The starting design is an antibody Fv set against a glycosyltransferase subfamily 4-like N-terminal domain-containing protein from a Candidatus Bathyarchaeota archaeon. All structures here are predicted, and every outcome is computed from them rather than measured.

Target: MDHEVDMNRVLIVSERWWSDGTGGVLASHLIARLLRDAGFRLTVVHGTREPEKLSGVRYVYSSLLSVRDKHRLWLNCSLLARKHWFRKLIESSDVVYIPRYCYPLIPVAKRLGKRVRLVLR

Starting design: VH: QVQLVQSGPEVKKPGASVKVSCKASGYTFTDYDMSWVRQAPGQGLEWLGWIFFDSGATNYAQKFQGRVTMTTDTSTSTASMELRSLRSDDTAVYYCARDKEVYTSGGDIIYNDIFDPWGQGTLVTVSS VL: DIQMTQSPVSLSASVGDRVTITCRASQSVGNELNWYQQKPGRAPKLLIYYASYLNTGGPSRFSGRGSETEFSLTISSLQPEDFATYYCQQVDESPLTFGQGTKLEIK

Co-folded model of the target and the binder:
Amino acid sequence: MDHEVDMNRVLIVSERWWSDGTGGVLASHLIARLLRDAGFRLTVVHGTREPEKLSGVRYVYSSLLSVRDKHRLWLNCSLLARKHWFRKLIESSDVVYIPRYCYPLIPVAKRLGKRVRLVLR
Amino acid sequence: QVQLVQSGPEVKKPGASVKVSCKASGYTFTDYDMSWVRQAPGQGLEWLGWIFFDSGATNYAQKFQGRVTMTTDTSTSTASMELRSLRSDDTAVYYCARDKEVYTSGGDIIYNDIFDPWGQGTLVTVSS
Amino acid sequence: DIQMTQSPVSLSASVGDRVTITCRASQSVGNELNWYQQKPGRAPKLLIYYASYLNTGGPSRFSGRGSETEFSLTISSLQPEDFATYYCQQVDESPLTFGQGTKLEIK
């Protein structure tokens, strides 16, 4: 078997996740669909209570991301960065994609993701 | 039905290394992490680290960084933990434990790092 | 590292008693705290996850409470099979530290 597929793990971190949202949310959803269809294994960490899910994609809800205020979101990103389960996801990912406002996680992903080369906005 | 079966007891001298194995059955081995925990005689529990079986990614407790190596063999559904430069205070029962997740009704994972089940334990005795 | 301190370290109780064991974290861990039961010579067994959720198939006499730094495990009416050592574990940040244990003995 082709084990190079096991190096195609993409972690997406986006506080909002549904297809009908603003342009930024819509673009993220379309990119996730393209990545899934290209064979990447996707995990989406998000803060949306009723997300619009793509089949074949793993979803992880975090209440830390379920906030409207960007200042609180950024503080909560610092807390999320300390969670063992979240660090575990970064460490096991090849790519971390941050399409929206979870900016404090960009330097964290770079520091923790020894196998992860790319952080997207 | 999920089972973790560990290798048998080991007796080692200080300075040696030990490798403990943990064979999984009853679930999809590559879907879950494996953590390792030890318990010195009459003492409490101490977490050593975890390995994600699919990618081989590891996270070791800093106390063991440099002395521990965790590996997997997906063809045999076996996780292994090697502890090097053994000391007498490394005498303990070593456990493997599967990382269990809990999902929302909508299928999101909301709780992680729930160790269930545990292997039966492997006694490692380090004596001079 | 987050230190987890359990109290009491040991207690004796009778079948039918209500027992409460506490666990304190050196810093907030939110609700990310699990409880395990261990009988002599056996591996630990998951009892409560994330402060308050009873593991599937666990006896309803066990309940967990607390958040942040203060947590408790309560057994509403002790049964003979409940005499064991109980451990709390925080899973908020690495290393995933355990309390020192509380040994529950028959009086």
């Amino acid at each position: 078997m082709d084990h190079e597929v096991d190096m195609n793990r993409v972690l997406i971190v986006s506080e909002r996740w549904w297809s009908d949202g603003t342009g930024g949310v819509l673009a993220s959803h379309l990119i996730a669909r393209l990545l899934r269809d290209a064979g990447f294994r996707l995990t989406v960490v998000h803060g949306t209570r009723e997300p619009e899910k793509l089949s074949g994609v793993r979803y992880v809800y975090s209440s830390l991301l379920s906030v409207r205020d960007k200042h609180r979101l950024w503080l909560n990103c610092s807390l999320l960065a300390r969670k063992h389960w979240f660090r575990k996801l970064i460490e096991s990912s090849d790519v971390v994609y941050i399409p929206r406002y979870c900016y404090p996680l960009i330097p964290v992903a770079k520091r923790l993701g020894k196998r992860v080369r790319l952080v997207l906005r | 039905q999920v089972q973790l079966v560990q290798s048998g007891p080991e007796v080692k001298k200080p300075g040696a290394s030990v490798k403990v194995s943990c064979k999984a059955s009853g679930y999809t081995f590559t879907d879950y992490d494996m953590s390792w925990v030890r318990q010195a005689p009459g003492q409490g529990l101490e977490w050593l680290g975890w390995i994600f079986f699919d990618s081989g990614a590891t996270n070791y407790a800093q106390k063991f960084q440099g002395r521990v190596t965790m590996t997997t063999d997906t063809s045999t559904s076996t996780a292994s933990m090697e502890l090097r430069s053994l000391r007498s205070d490394d005498t303990a029962v070593y456990y493997c434990a599967r990382d269990k997740e809990v999902y929302t009704s909508g299928g999101d994972i909301i709780y992680n790092d729930i160790f269930d089940p545990w292997g039966q334990g492997t006694l490692v005795t380090v004596s001079s | 590292d987050i230190q987890m301190t359990q109290s009491p370290v040991s207690l004796s109780a009778s079948v039918g008693d209500r027992v409460t064991i506490t666990c304190r974290a050196s810093q907030s861990v939110g609700n990310e705290l699990n409880w395990y039961q261990q009988k002599p010579g056996r591996a630990p067994k998951l009892l409560i996850y994330y402060a308050s959720y009873l593991n599937t198939g666990g006896p309803s006499r066990f309940s967990g409470r607390g958040s942040e730094t203060e947590f408790s495990l309560t057994i509403s009416s002790l049964q003979p099979e409940d005499f064991a050592t109980y451990y709390c574990q925080q899973v908020d940040e690495s290393p995933l530290t355990f309390g020192q244990g509380t040994k529950l003995e028959i009086k």

Numbering runs sequentially along each chain. Heavy CDR-H3 lies along a target strand, where heavy Ile109 pairs its backbone with target Tyr59 and Tyr61. On a target helix, Lys88 forms salt bridges with heavy Asp33, Asp99 and Asp113, while His84 rests against heavy Trp47, heavy Trp50 and light Leu96. Acidic light-chain residues meet target Arg82 and Lys83.

## Heavy 113

Changing heavy aspartate 113 to glycine comes out behind in the prediction. Glycine cannot make the aspartate's salt bridge to target Lys88, and the variant has no dependable pose. The lost charge or a looser loop could be responsible.

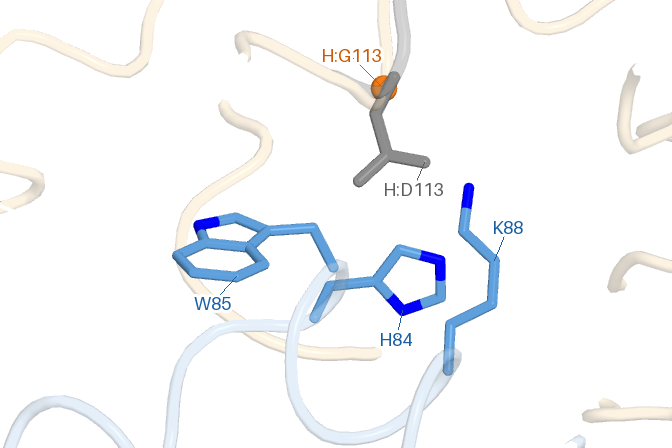
Heavy aspartate 113 to glycine is overlaid on the earlier pose near target His84, Trp85 and Lys88, with old side chains gray, new ones orange and the target blue. Dashes in these pictures mark polar contacts in a single prediction; the description keeps to bonds found in a majority of the models.

## Heavy 99 and 107

With heavy aspartate 99 to asparagine and glycine 107 to leucine, the variant falls behind in the prediction. One change removes a charge paired with target Lys88, and the other adds bulk where the loop grazes target Lys53. The pose becomes uncertain, and the two effects cannot be separated.

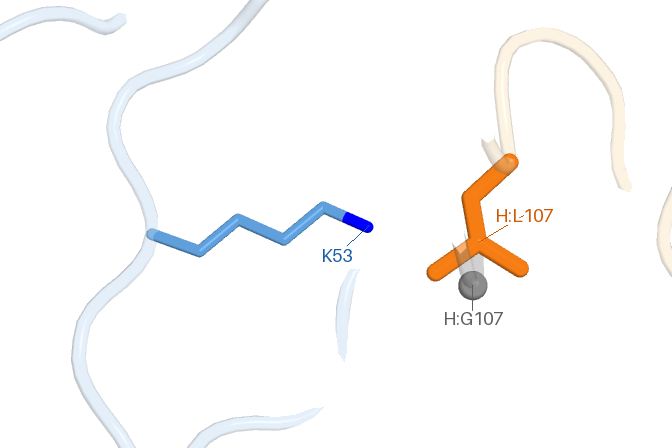
Heavy glycine 107 to leucine is overlaid on the earlier pose beside target Lys53.

## Heavy 56 and 113, light 92

Heavy glycine 56 to alanine, heavy aspartate 113 to glutamate and light aspartate 92 to asparagine together come out behind in the prediction. Heavy Gly56 has no steady contact to lose, but the other changes lengthen a partner of target Lys88 and neutralize one of target Lys83. No reliable placement emerges to show which matters.

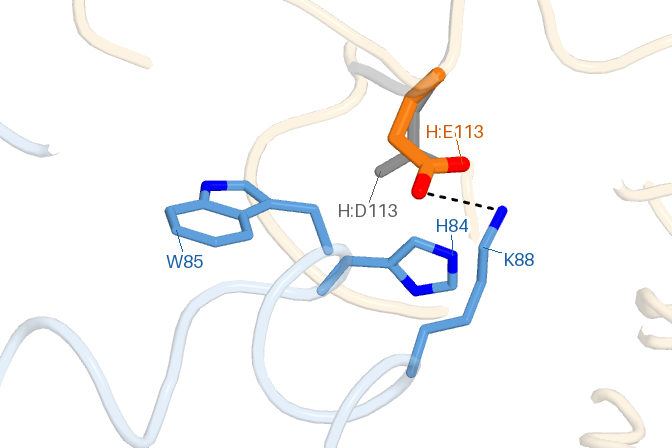
Heavy aspartate 113 to glutamate is shown with target His84, Trp85 and Lys88.

## Heavy 58, light 96

The prediction puts heavy threonine 58 to arginine, paired with light leucine 96 to serine, behind. The threonine only brushes target Glu91, whereas the leucine lies against target His84. Serine offers much less nonpolar surface, a possible cost, though the pose is too uncertain to tell.

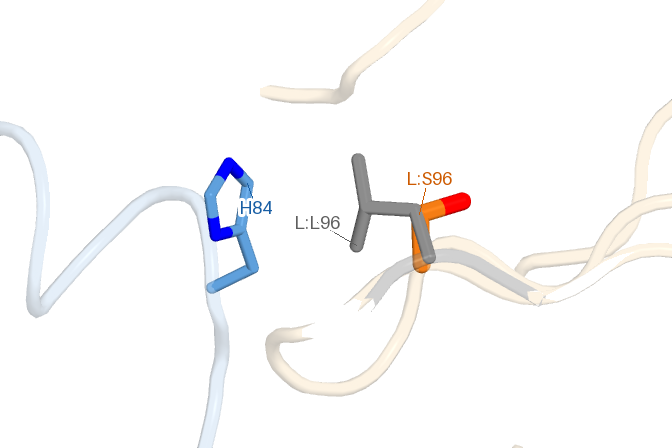
Light leucine 96 to serine is overlaid on the earlier pose beside target His84.

## Heavy 55 and 112

Heavy serine 55 to asparagine with asparagine 112 to glycine comes out far ahead in the prediction, and both are carried forward. Where serine hardly reaches target Ser92, heavy Asn55 hydrogen-bonds to that residue's backbone. It also lies against target Arg115 and bonds to it through its own backbone. Heavy Gly112 gives up most of the packing on target Trp85.

Elsewhere, heavy Asn59 settles against target Glu91, heavy Asp108 replaces Ile109 in bonding to the backbone of target Tyr61, and heavy Asp54 loses target Arg41. The longer reach of the amide at heavy 55 is an attractive explanation, but added loop freedom at heavy 112 may also contribute.

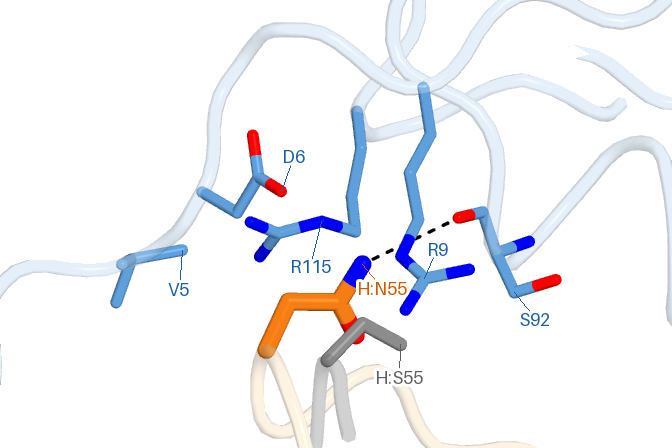
Heavy serine 55 to asparagine is shown with target Arg9, Ser92 and Arg115.

## Heavy 99

On its own, heavy aspartate 99 to asparagine comes out ahead in the prediction and is kept. Its salt bridge to target Lys88 fades to a light touch, while the backbone of heavy Thr30 gains a hydrogen bond to target Arg9. Heavy Asp33 and Asp113 still serve the lysine, so a third carboxylate may cost more in repulsion and lost hydration than it returns. The earlier setback with this change may therefore reflect heavy Leu107 or the different background.

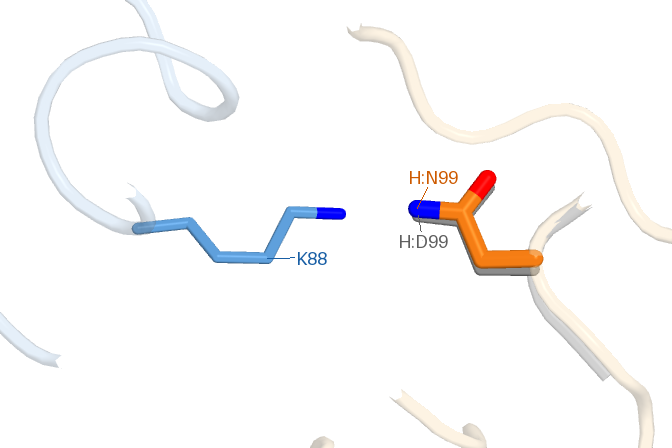
Heavy aspartate 99 to asparagine is shown beside target Lys88.

## Heavy 108

Heavy aspartate 108 to asparagine lands behind the best design so far in the prediction. The amide keeps the hydrogen bond to target His46 and the packing on target Tyr61. It loses the salt bridge to target Lys53, the packing on target Tyr59 and the bond to the Tyr61 backbone. In this loop, a new bond from the heavy Gly107 backbone to that lysine apparently does not compensate.

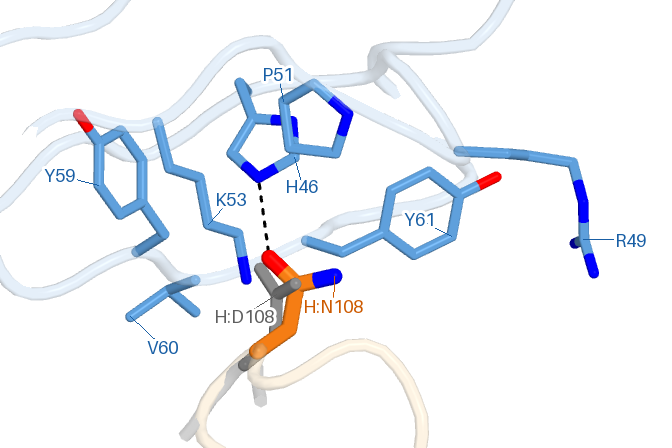
Heavy aspartate 108 to asparagine is shown among target His46, Lys53, Tyr59 and Tyr61.

## Heavy 30, 107 and 109

Combining heavy threonine 30 to serine, glycine 107 to alanine and isoleucine 109 to arginine comes out far behind in the prediction. Heavy Arg109 holds neither the isoleucine's backbone pairing with target Tyr59 nor its packing on target Val60. Heavy Ser30 loses the bond to target Arg9, and heavy Ala107 makes no steady contact. Neighboring bonds to target His46 and Lys53 also disappear. A positive charge near target Arg58 may dislodge the loop, although no change is isolated.

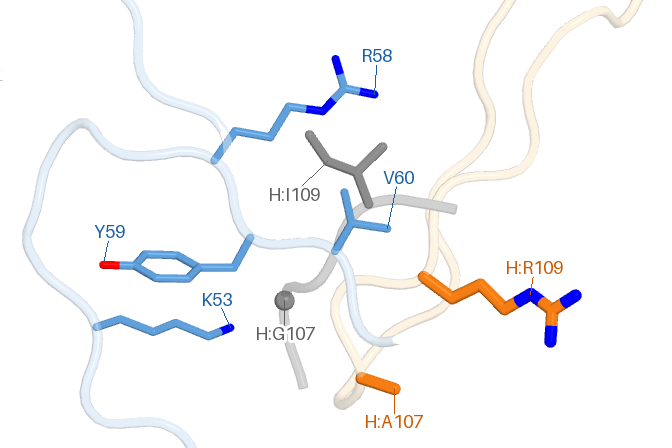
Heavy isoleucine 109 to arginine and glycine 107 to alanine are shown with target Lys53, Arg58, Tyr59 and Val60.

## Heavy 106, 108 and 111

Heavy glycine 106 to tyrosine, aspartate 108 to asparagine and tyrosine 111 to proline come out ahead in the prediction, and all three are carried forward. Heavy Tyr106 keeps the backbone bond to target Lys53 and adds packing and a hydrogen bond with target Glu50. Heavy Pro111 nestles against target Val60 and Trp85, where tyrosine has no lasting contact.

Heavy Asn108 again gives up the salt bridge and keeps target His46, but now bonds to the backbone of target Arg49 and rests on target Pro51. Since asparagine alone falls behind, its new neighbors seem either to reposition it or to outweigh its cost.

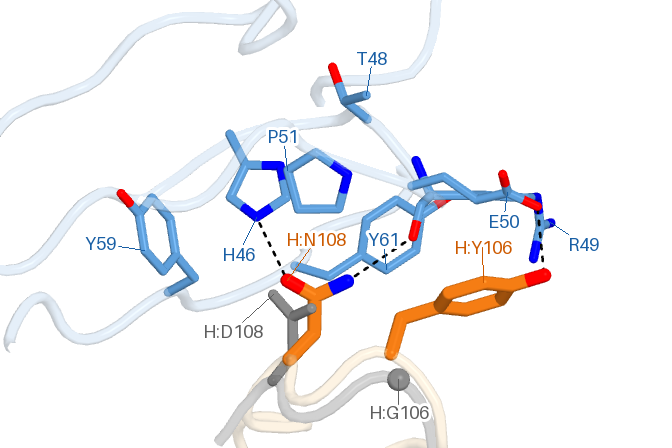
Heavy aspartate 108 to asparagine and glycine 106 to tyrosine are shown with target His46, Arg49, Glu50 and Pro51.

## Heavy 57, 106 and 113

The prediction places heavy alanine 57 to glycine, tyrosine 106 to arginine and aspartate 113 to tyrosine far behind. The replaced residues contact target Ser92, target Glu50, and target His84 and Lys88, respectively. The variant has no convincing pose, so the cause is unresolved, though every variant altering heavy Asp113 has trailed.

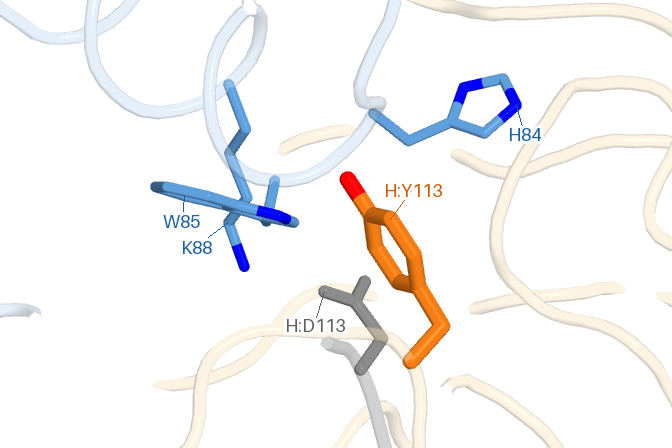
Heavy aspartate 113 to tyrosine is shown with target His84, Trp85 and Lys88.

## Heavy 59 and 109

Heavy asparagine 59 to glutamine plus isoleucine 109 to tyrosine comes out behind in the prediction. Heavy Gln59 loses the hydrogen bond to target Glu91. Heavy Tyr109 retains its packing and adds a bond to target Arg58, but drops the backbone pairing with target Tyr61. Heavy Tyr106 also leaves target Glu50, suggesting that the larger ring shifts the loop.

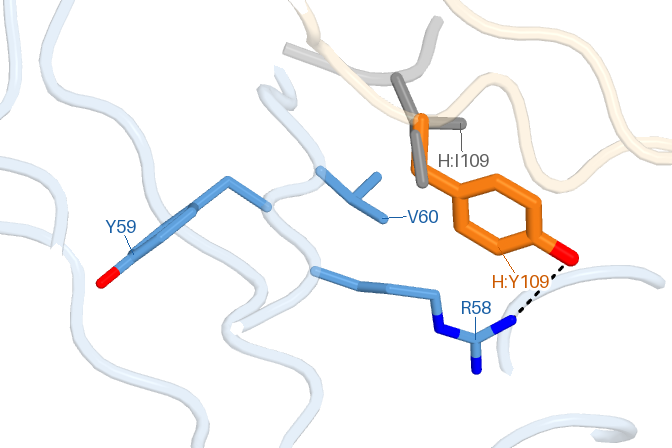
Heavy isoleucine 109 to tyrosine is shown against target Arg58, Tyr59 and Val60.

## Heavy 30, light 94 and 96

With heavy threonine 30 to alanine, light serine 94 to alanine and light leucine 96 to tryptophan, the design comes out far behind in the prediction. The alanines gain backbone bonds to target Arg9 and His84, respectively, and light Trp96 still touches the histidine. However, heavy Trp47 loses that histidine, and heavy Asp31 loses its salt bridge to target Arg9. The bulky indole may displace existing packing.

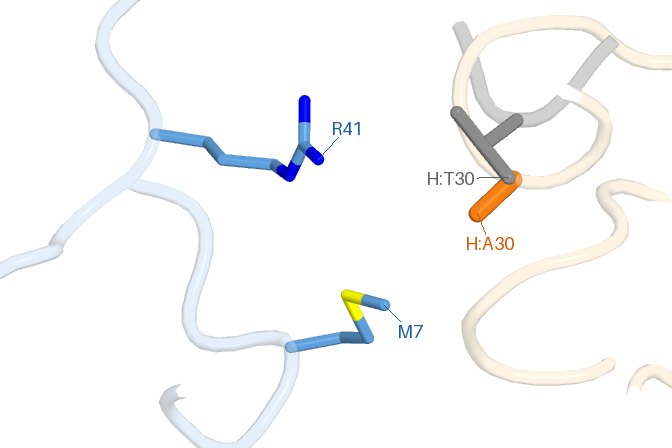
Heavy threonine 30 to alanine is shown with target Met7 and Arg41.

## Heavy 31, 56 and 111

Heavy aspartate 31 to serine, glycine 56 to valine and proline 111 to glutamate finish far behind in the prediction. Heavy Ser31 forfeits salt bridges to target Arg9 and Arg41. Heavy Val56 reaches target Arg115, but heavy Asn55 loses its hold there and on target Ser92. Heavy Glu111 keeps target Trp85 and loses Val60, a nonpolar partner ill suited to a carboxylate. Any of these could contribute.

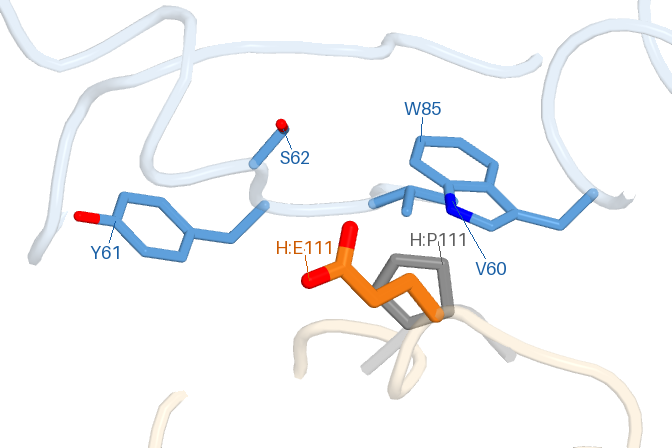
Heavy proline 111 to glutamate is shown with target Val60 and Trp85.

## Heavy 59

Heavy asparagine 59 to glycine comes out about level in the prediction and is not adopted. The hydrogen bond and packing with target Glu91 vanish at little apparent cost. This points toward heavy Tyr109 as the likelier burden in the earlier pair.

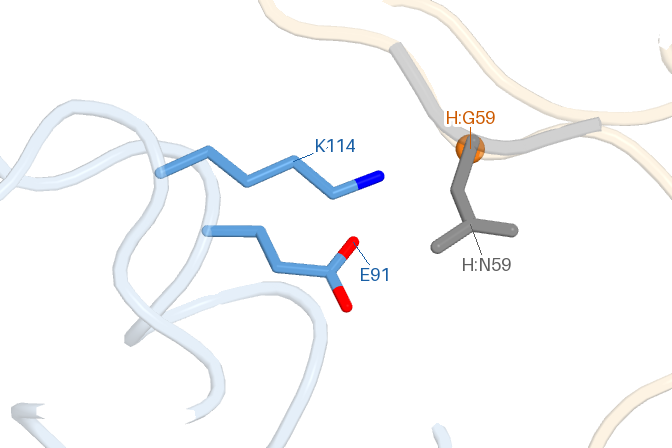
Heavy asparagine 59 to glycine is shown with target Glu91 and Lys114.

## Heavy 33 and 109, light 91

Together, heavy aspartate 33 to threonine, heavy isoleucine 109 to proline and light valine 91 to lysine fall far behind in the prediction. Threonine removes a charged partner of target Lys88, proline lacks the backbone NH used in strand pairing, and lysine puts charge near target His84. With the pose unresolved, these remain possible causes.

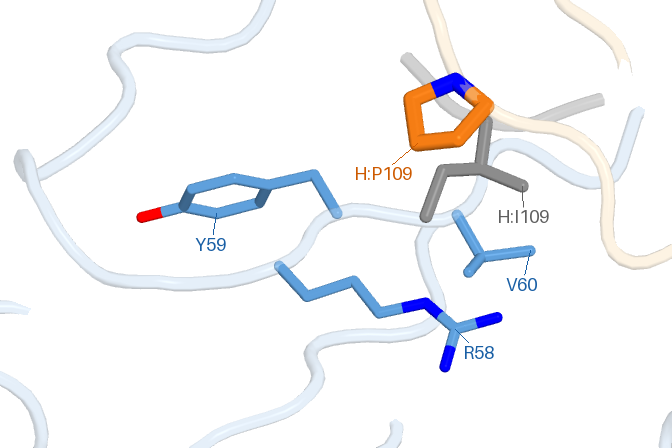
Heavy isoleucine 109 to proline is shown with target Arg58, Tyr59 and Val60.

## Heavy 55, light 96

Heavy asparagine 55 to leucine with light leucine 96 to threonine comes out far behind in the prediction. Leucine cannot reproduce the amide's bond to the target Ser92 backbone, and threonine offers target His84 less surface. No trustworthy pose distinguishes the two effects.

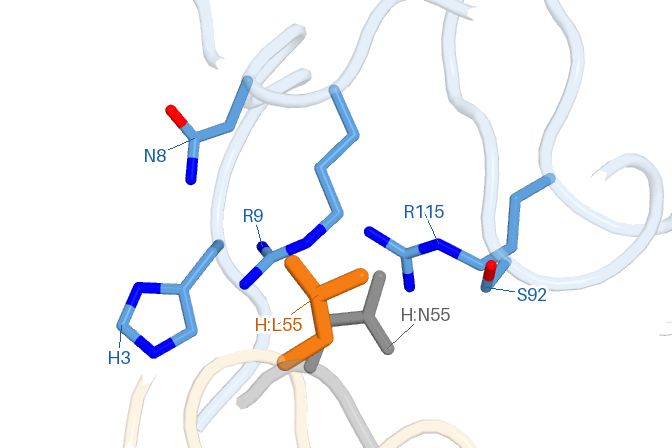
Heavy asparagine 55 to leucine is shown with target Arg9, Ser92 and Arg115.

## What the predictions favor

The best design overall carries heavy Asn55, Asn99, Tyr106, Asn108, Pro111 and Gly112, with the light chain unchanged. It comes out far ahead of the start in the prediction, and its interface is modelled with confidence.

Final design: VH: QVQLVQSGPEVKKPGASVKVSCKASGYTFTDYDMSWVRQAPGQGLEWLGWIFFDNGATNYAQKFQGRVTMTTDTSTSTASMELRSLRSDDTAVYYCARNKEVYTSYGNIIPGDIFDPWGQGTLVTVSS VL: DIQMTQSPVSLSASVGDRVTITCRASQSVGNELNWYQQKPGRAPKLLIYYASYLNTGGPSRFSGRGSETEFSLTISSLQPEDFATYYCQQVDESPLTFGQGTKLEIK

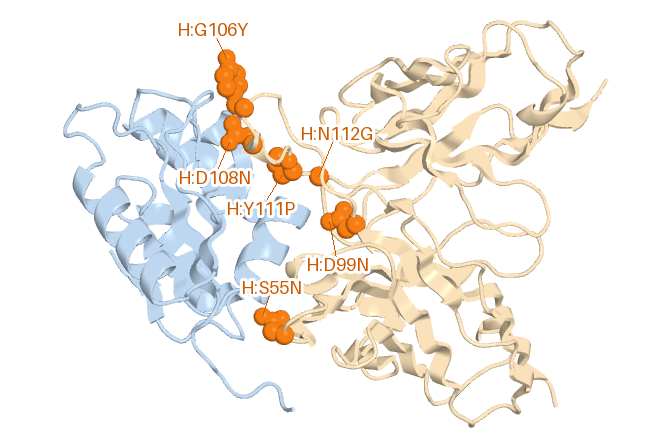
The final complex shows the target in pale blue and the binder in pale orange, with side chains that differ from the start as orange spheres.

The predictions favor acidic residues facing this target's basic surface: heavy Asp31 and Asp54 at target Arg9, heavy Glu101 at target Arg58, and heavy Asp33 and Asp113 at target Lys88, with a neutral amide at heavy 99. Light Glu32, Asp92 and Glu93 cover target Lys83 and Arg82.

Along the target strand, they favor heavy Ile109 with its backbone free to pair, supported by Tyr106, Asn108 and Pro111 as a set. Heavy 55 suits an amide that reaches the target Ser92 backbone, and light 96 a medium-sized hydrophobic side chain against target His84. The side chain at heavy 59 appears dispensable.

Although the evidence comes mostly from combined changes, the predictions discourage replacing heavy Asp113, enlarging heavy Gly56 or Gly107, putting charge, proline or a large ring at heavy 109, and resizing light Leu96.